Engineering an antibody against a Methanoplanus cofactor biosynthesis protein

Target sequence: MKVAVTSKGEDKDSVFEGRFGRTPYFLIFDTESDECKAVKNPYSEEASGVGPRAAQLLVDNSINKVITGNVGGNAASALQMAGIEVVLDRDGGSAGEVYNRNKA

Starting antibody Fv: VH: QVQLVQSGAEVKKPGSSVKVSCKASGGTFNVGILSWVRQAPGQGLEWMGWININTGKSNYAQKFQGRVIITADESSNTAYMELNSLKSEDTAVYYCAKRQPPDNGIILDSGGEETEIWGQGTMVTVSS VL: DIVLTQTPLSLPVSLGDQASISCRSSQSPVDDDFFSDYHWYLQKPGQSPKLLIYKTSNRASGVPDRFSGSGSGTDFTLKISRVEAEDLGVYFCSQYIFLKGTTFGAGTKLELK

Backbone model:
Amino acid sequence: MKVAVTSKGEDKDSVFEGRFGRTPYFLIFDTESDECKAVKNPYSEEASGVGPRAAQLLVDNSINKVITGNVGGNAASALQMAGIEVVLDRDGGSAGEVYNRNKA
Amino acid sequence: QVQLVQSGAEVKKPGSSVKVSCKASGGTFNVGILSWVRQAPGQGLEWMGWININTGKSNYAQKFQGRVIITADESSNTAYMELNSLKSEDTAVYYCAKRQPPDNGIILDSGGEETEIWGQGTMVTVSS
Amino acid sequence: DIVLTQTPLSLPVSLGDQASISCRSSQSPVDDDFFSDYHWYLQKPGQSPKLLIYKTSNRASGVPDRFSGSGSGTDFTLKISRVEAEDLGVYFCSQYIFLKGTTFGAGTKLELK
């Protein structure tokens, strides 16, 4: 199972990013190995369509669950259509800490 | 390198159903979106629907809603398209196609190219 | 429903010619809630379609640089700078609307005069 965490940086020690579509990075954790890979979000600074583009990026990377702070209505609907679970984390911290408390 | 191998040609009677298989070989199947596209003889391409292989969610073109069922079996690396209530106008070659997102969705390799892998096609003939 | 209109439907050429194929979408570019990606495919006789150009202007792996794509809004163009025999076949444009699906154009047959 692959879990994405929105992150300000490319390491699991990086600060959690609360925004979904504008996140600079998605950190992808494989729950079987606990390995972490970073995916840069090339759409984070686009004028429009950032939520849908970010959702497509997750579909393209076979994500089962995304952990973030906030998701806009259209992006939330798109993730649901694709079968991707959305988990909202209110506490933040490092991306690794956020992953570990929400990975179950 | 992933290849998509489809089941053999079929001849069907009107009102029956067909189930075409699409098996991935030479790689992992459970990544991304797989689509079914058909082509009637001498005609263009017509998208039927997709499945998110990783989550099992499907979405269908409105023309086929209620008649098509797209599924996947990860354990066998096989996707299926079932078309019900066949008519003569359903005579076509049916293709599966799999999006291959850039192999570099990872920041360390940020510049990859998209590719798409198509099965060889399955001829389905509907005749009385 | 979205319609992609390709012009021309048949394009007779001599080898070495330049070729240009147009694709027009019946709908305006999507707003903040949706996006579209536009692609070009070649189907050679007896073969499955093959991706040539993705997201308007990006060449797929192994596609020669004589193929180029361009466009904006609802108008898209595929160009071949010097037609070779291996380029003959039917060209399709497509529009992917984010998770809603794909529409194909009717095709343009590139054939020898």

The target was a dinitrogenase iron-molybdenum cofactor biosynthesis protein from Methanoplanus. The site covered two helical stretches, around target P52 to D60 and N74 to A82, and nearby loops and strands. The antibody's light chain laid hydrophobic side chains against the helices and formed a salt bridge with target R53. Its heavy chain hydrogen-bonded to target S62 and A82 and formed a salt bridge with D60.

All structures and effects on binding described here came from computational predictions of the complex, not from measurement. Residues are numbered sequentially along each chain, not by an antibody convention. Each trial was made from, and compared with, the best design so far, called the template.

Trial 1. Heavy-chain K57V was combined with light-chain D37E. K57 had rested against target A82 and G83, while D37 supplied the salt bridge to R53. The pair was predicted to be deleterious. V57 kept the same neighbours, but E37 made no stable contact, and the bridge from heavy-chain R99 to target D60 also disappeared. Lost charge pairing was a plausible cause, although neither mutation was tested alone.

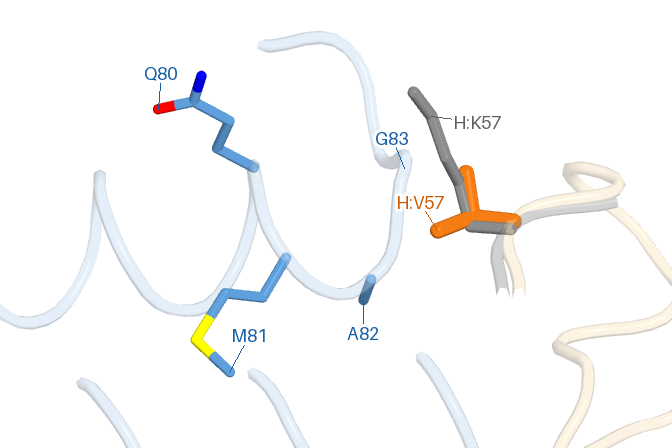
Heavy-chain K57V is shown with the old side chain in gray, the new one in orange, and target Q80 to G83 in blue. Throughout, dashed lines are the polar contacts of just the one model drawn; the discussion ignores those that don't recur across predictions.

Trial 2. Heavy-chain G32A and light-chain F35T replaced a glycine whose backbone hydrogen-bonded to target S62 and a ring lying against P52, R53 and Q56. The predicted effect was neutral, and the template was retained. A32 lost its contact, and T35 touched target G49 and R53. New contacts from heavy-chain K57 and N59 to target M81 may have offset the losses.

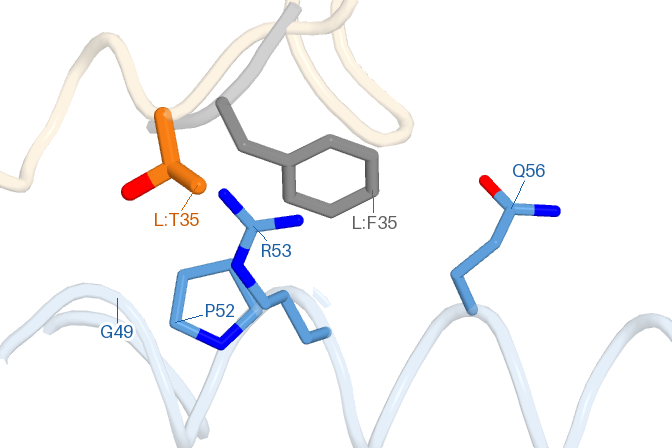
Light-chain F35T is shown with target G49, P52, R53 and Q56.

Trial 3. Heavy-chain I106V shortened a side chain that leaned on target K37. It was predicted to be tolerated, without improving on the template. Valine only grazed K37 and A38, suggesting that the extra carbon of isoleucine contributed little.

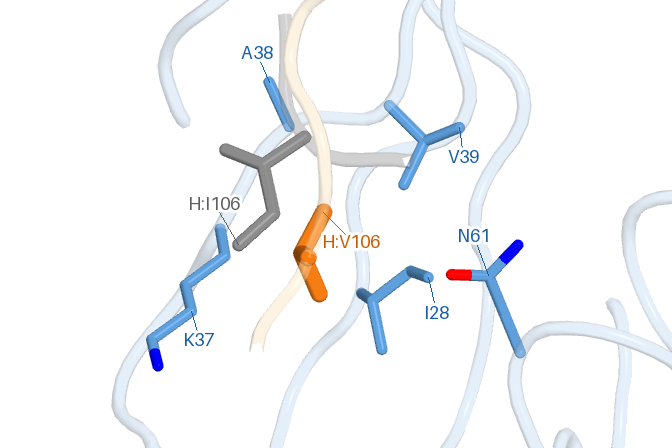
Heavy-chain I106V appears with target I28, K37, A38, V39 and N61.

Trial 4. Heavy-chain E113N exchanged an acid for a neutral amide at a CDR-H3 position with no persistent target contact. The variant was predicted to bind more tightly and became the template. N113 made no stable contact either, and light-chain F98 stopped touching target Q56, so the contacts did not explain the gain. An indirect effect on charge or loop shape was possible.

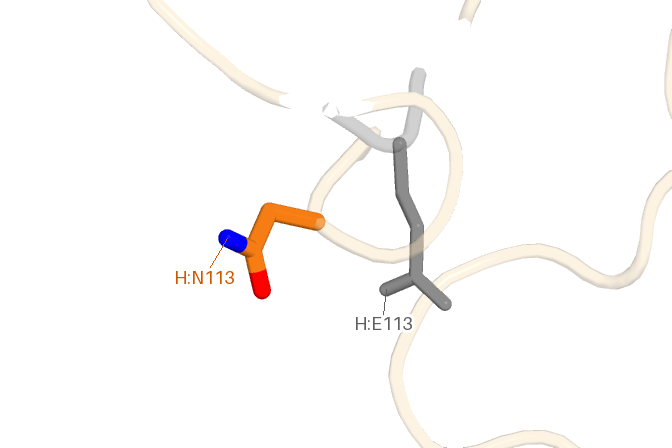
Heavy-chain E113N is shown, with no target residue near enough to draw.

Trial 5. Heavy-chain P102F put an aromatic side chain in place of a CDR-H3 proline that did not engage the target. This was predicted to diminish binding. F102 found no partner, and heavy-chain G32 lost its hydrogen bond to target S62. That bond had also vanished in the neutral second trial, so the cost may instead have come from removing proline's restraint on the loop.

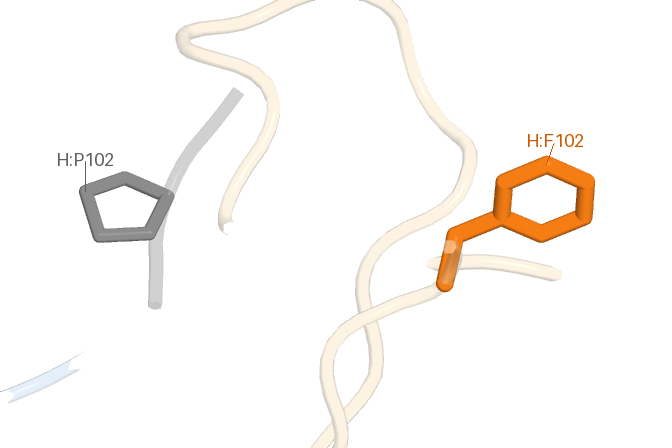
Heavy-chain P102F is shown with the old binder overlaid on the new pose and no target residue within drawing range.

Trial 6. Heavy-chain N54R/T55D altered adjacent CDR-H2 residues, which hydrogen-bonded to the backbone of target S62 and A82, respectively. The combination was predicted to be damaging. The antibody shifted and both bonds were lost, as was that from heavy-chain N52 to target A82. R54 still touched S62, but D55 had no lasting contact. Small neutral polar groups probably suited this exposed backbone better than the charged pair.

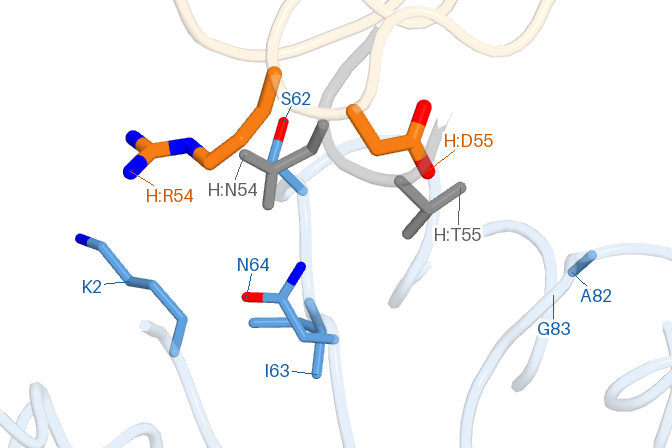
Heavy-chain N54R/T55D is shown with target residues including S62, I63, A82 and G83.

Trial 7. Light-chain F98W enlarged a CDR-L3 ring that sat against target P52, N74 and A78. The variant was predicted to bind much more weakly. W98 touched Q56 instead, light-chain F35 left target P52, and heavy-chain N30 and G32 lost their bonds to target S62. The indole was probably too bulky for the space between the helices.

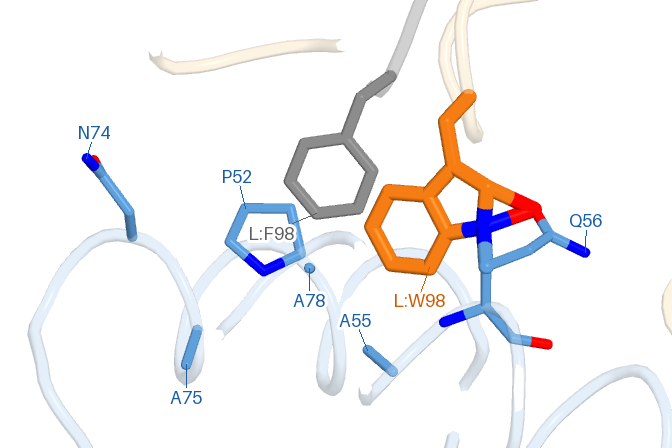
Light-chain F98W appears among target P52, A55, Q56, N74, A75 and A78.

Trial 8. Light-chain D33N removed the charge from a residue that hydrogen-bonded to target N74 through both backbone and side chain. Predicted binding was essentially unchanged, and the mutation was set aside. N33 kept the side-chain bond and the packing, suggesting that this neutral partner did not require an acid.

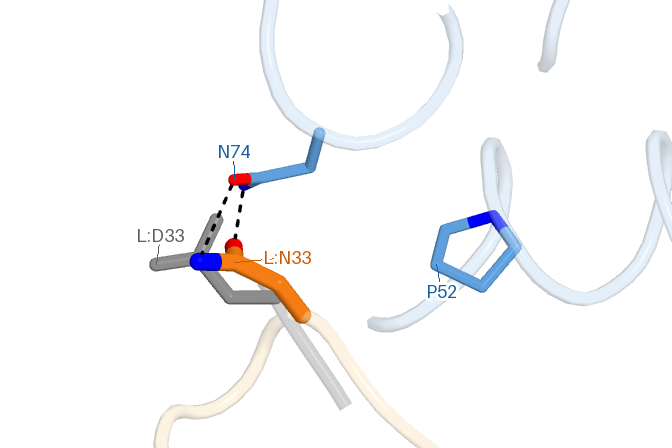
Light-chain D33N is shown beside target P52 and N74.

Trial 9. Heavy-chain K57N was paired with light-chain D32L. The lysine had touched target A82 and G83, and the aspartate S48. Together they were predicted to be neutral, leaving the template in place. N57 kept its neighbours and added a hydrogen bond to the backbone of target M81, whereas L32 disengaged. The effects may have cancelled, or both may have been small.

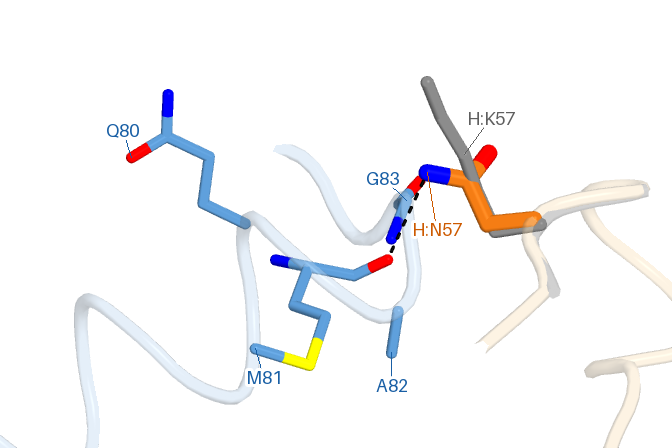
Heavy-chain K57N is shown with target Q80 to G83.

Trial 10. Heavy-chain I106Q accompanied light-chain K55F. In the template, I106 lay against target V39, and K55 hydrogen-bonded to Y43 while close to the like charge of R53. The pair was predicted to be strongly deleterious. Neither new residue held a contact. Any relief of repulsion was apparently outweighed by the lost packing and hydrogen bond, although the two contributions could not be separated.

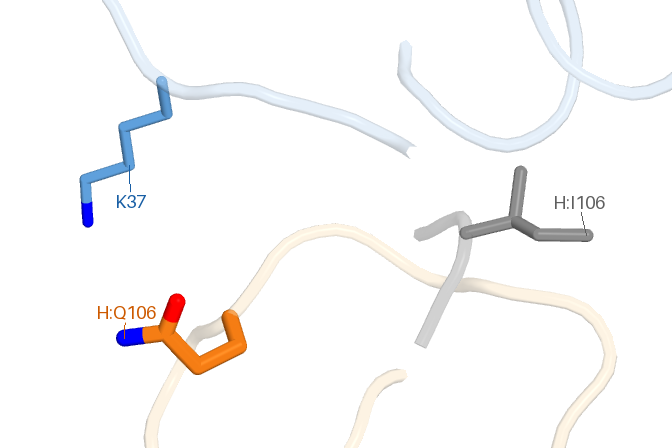
Heavy-chain I106Q is shown with target K37, the old binder overlaid on the new pose.

Trial 11. Light-chain F35L/F98G removed two rings, the first contacting target P52, R53 and Q56, the second P52, N74 and A78. The change was predicted to be tolerated but offered no advantage and was not kept. L35 retained R53 and Q56, while G98 merely brushed Q56. New hydrogen bonds from heavy-chain S110 to target Y43 may have compensated. In this combination, light-chain position 98 accepted lost bulk better than it had accepted tryptophan.

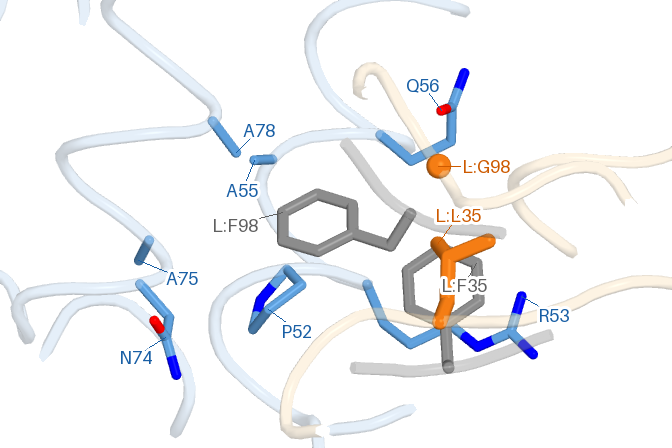
Light-chain F35L/F98G appears with target residues including P52, R53, Q56, N74 and A78.

Trial 12. Light-chain D32L/L99F replaced an aspartate touching target S48 and a leucine touching N74 and A78. The prediction was neutral, so the template stood. L32 stayed against S48, and F99 contacted A78 and M81, but light-chain F35 withdrew from target P52 and Q56. One patch of packing seemed to have been traded for another.

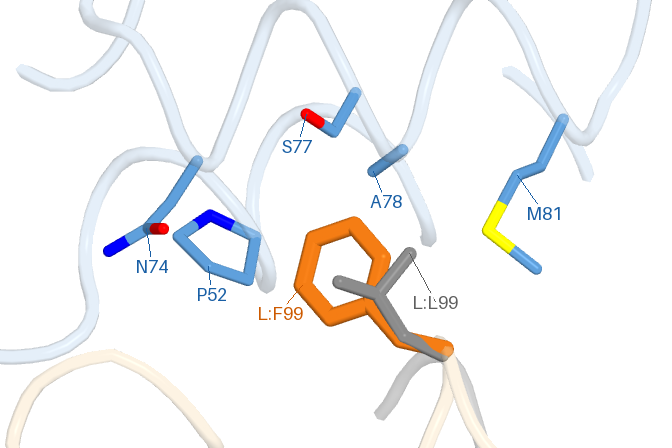
Light-chain L99F is shown with target P52, N74, S77, A78 and M81.

Trial 13. Heavy-chain V31N was combined with light-chain Y96S. V31 had only skimmed target D60 and S62, whereas Y96 packed against and hydrogen-bonded to Q56. The pair was predicted to be advantageous and was carried forward. N31 remained marginal and S96 had no stable contact, but the antibody settled differently. Heavy-chain G32 exchanged its bond to target S62 for a backbone-to-backbone bond with V59, and light-chain F34 reached target N74 and S77. This repositioning probably supplied the benefit, which could not be assigned to either mutation.

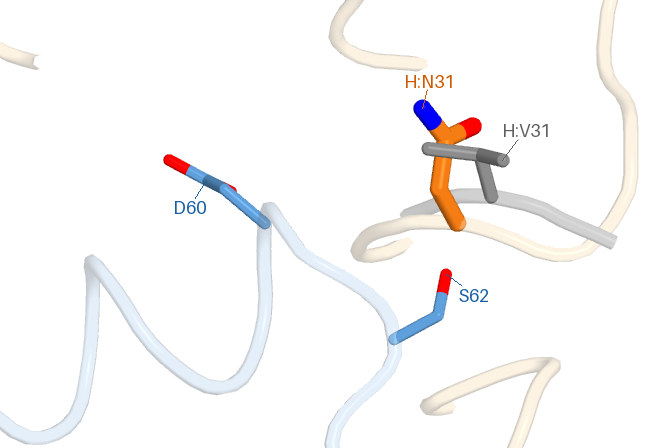
Heavy-chain V31N is shown near target D60 and S62.

Trial 14. Heavy-chain I33L/I107V changed an isoleucine resting on target V59 and another in faint contact with A38, V39 and N61. These mutations were predicted to boost binding and entered the template. L33 stayed on V59, and V107 packed against K40. Hydrogen bonds also formed from heavy-chain N30 to target S62 and from heavy-chain N54 to the backbone of target I63. Together, the modest changes in hydrophobic shape may have helped the heavy chain seat more closely.

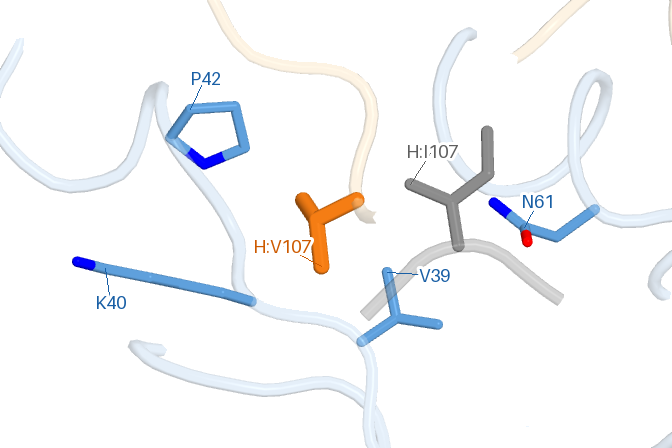
Heavy-chain I107V appears with target V39, K40, P42 and N61.

Trial 15. Light-chain D31Q neutralized a CDR-L1 acid that had no regular target partner. The mutation was predicted to be neutral and was not adopted. Q31 likewise stayed free, although light-chain F34 regained contact with target N74. Removing an acid outside the contact surface was evidently no general route to improvement.

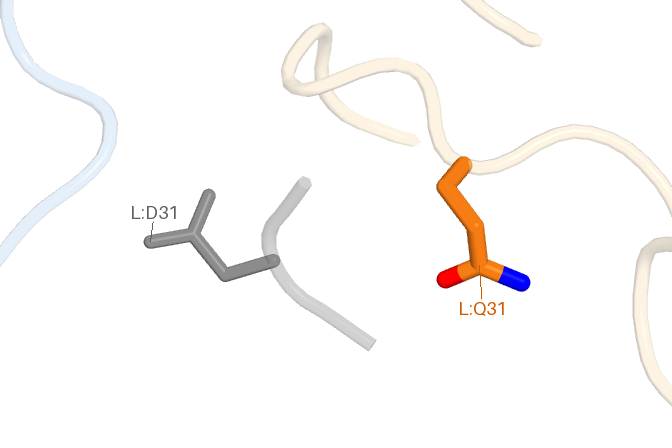
Light-chain D31Q is shown with the old binder overlaid on the new pose and no target residue close enough to include.

Trial 16. Heavy-chain N30G was joined with light-chain F35Y. N30 had hydrogen-bonded to target S62 through backbone and side chain, and F35 covered P52, R53 and Q56. Weaker binding was predicted. Y35 preserved the packing and added a hydrogen bond to Q56, but G30 scarcely reached S62, and light-chain F34 left target S77. Loss of the S62 bonds was the likelier cause, though a cost from tyrosine could not be excluded.

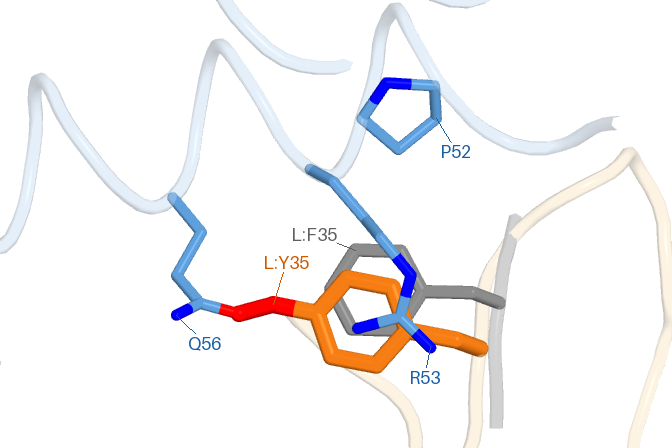
Light-chain F35Y is shown against target P52, R53 and Q56.

The best design was that of trial 14, carrying heavy-chain V31N/I33L/I107V/E113N and light-chain Y96S. It was predicted, with a confidently modelled interface, to bind far more tightly than the starting antibody.

Final sequence: VH: QVQLVQSGAEVKKPGSSVKVSCKASGGTFNNGLLSWVRQAPGQGLEWMGWININTGKSNYAQKFQGRVIITADESSNTAYMELNSLKSEDTAVYYCAKRQPPDNGIVLDSGGNETEIWGQGTMVTVSS VL: DIVLTQTPLSLPVSLGDQASISCRSSQSPVDDDFFSDYHWYLQKPGQSPKLLIYKTSNRASGVPDRFSGSGSGTDFTLKISRVEAEDLGVYFCSQSIFLKGTTFGAGTKLELK

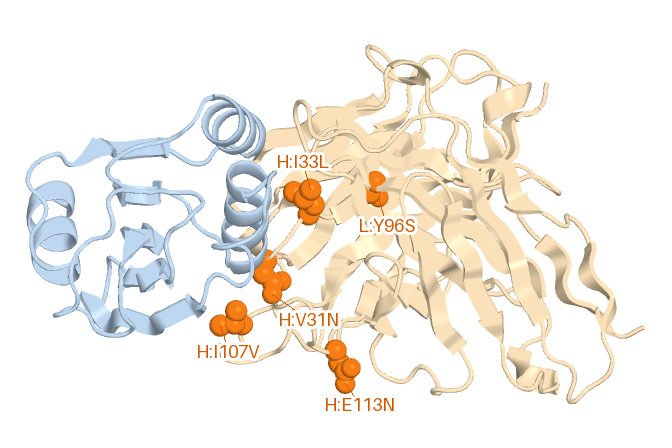
The whole final complex is shown with the target in pale blue, the antibody in pale orange, and side chains that differ from the start as orange spheres.

Overall, the predictions favored small, neutral hydrogen-bonding residues facing target S62, I63 and A82, supplied by heavy-chain N30, N52, N54 and T55. Beside them, they favored aliphatic side chains, with heavy-chain L33 on target V59 and heavy-chain V107 on target K40. Light-chain F34, F35, F98 and L99 covered the largely hydrophobic helical surface around target P52, A78 and M81, although smaller residues at 35 and 98 were tolerated together. Charged residues completed the interface: light-chain D37 paired with target R53, heavy-chain R99 with target D60, and light-chain K55 with target Y43. Away from firm contacts, the predictions favored heavy-chain N113, and heavy-chain N31 together with light-chain S96.

The clearest single changes to avoid were tryptophan at light-chain 98 and phenylalanine in place of heavy-chain P102. Paired mutations also argued, less specifically, against charges at heavy-chain 54 and 55, glycine at heavy-chain 30, a longer acid at light-chain 37, and especially glutamine at heavy-chain 106 combined with phenylalanine at light-chain 55.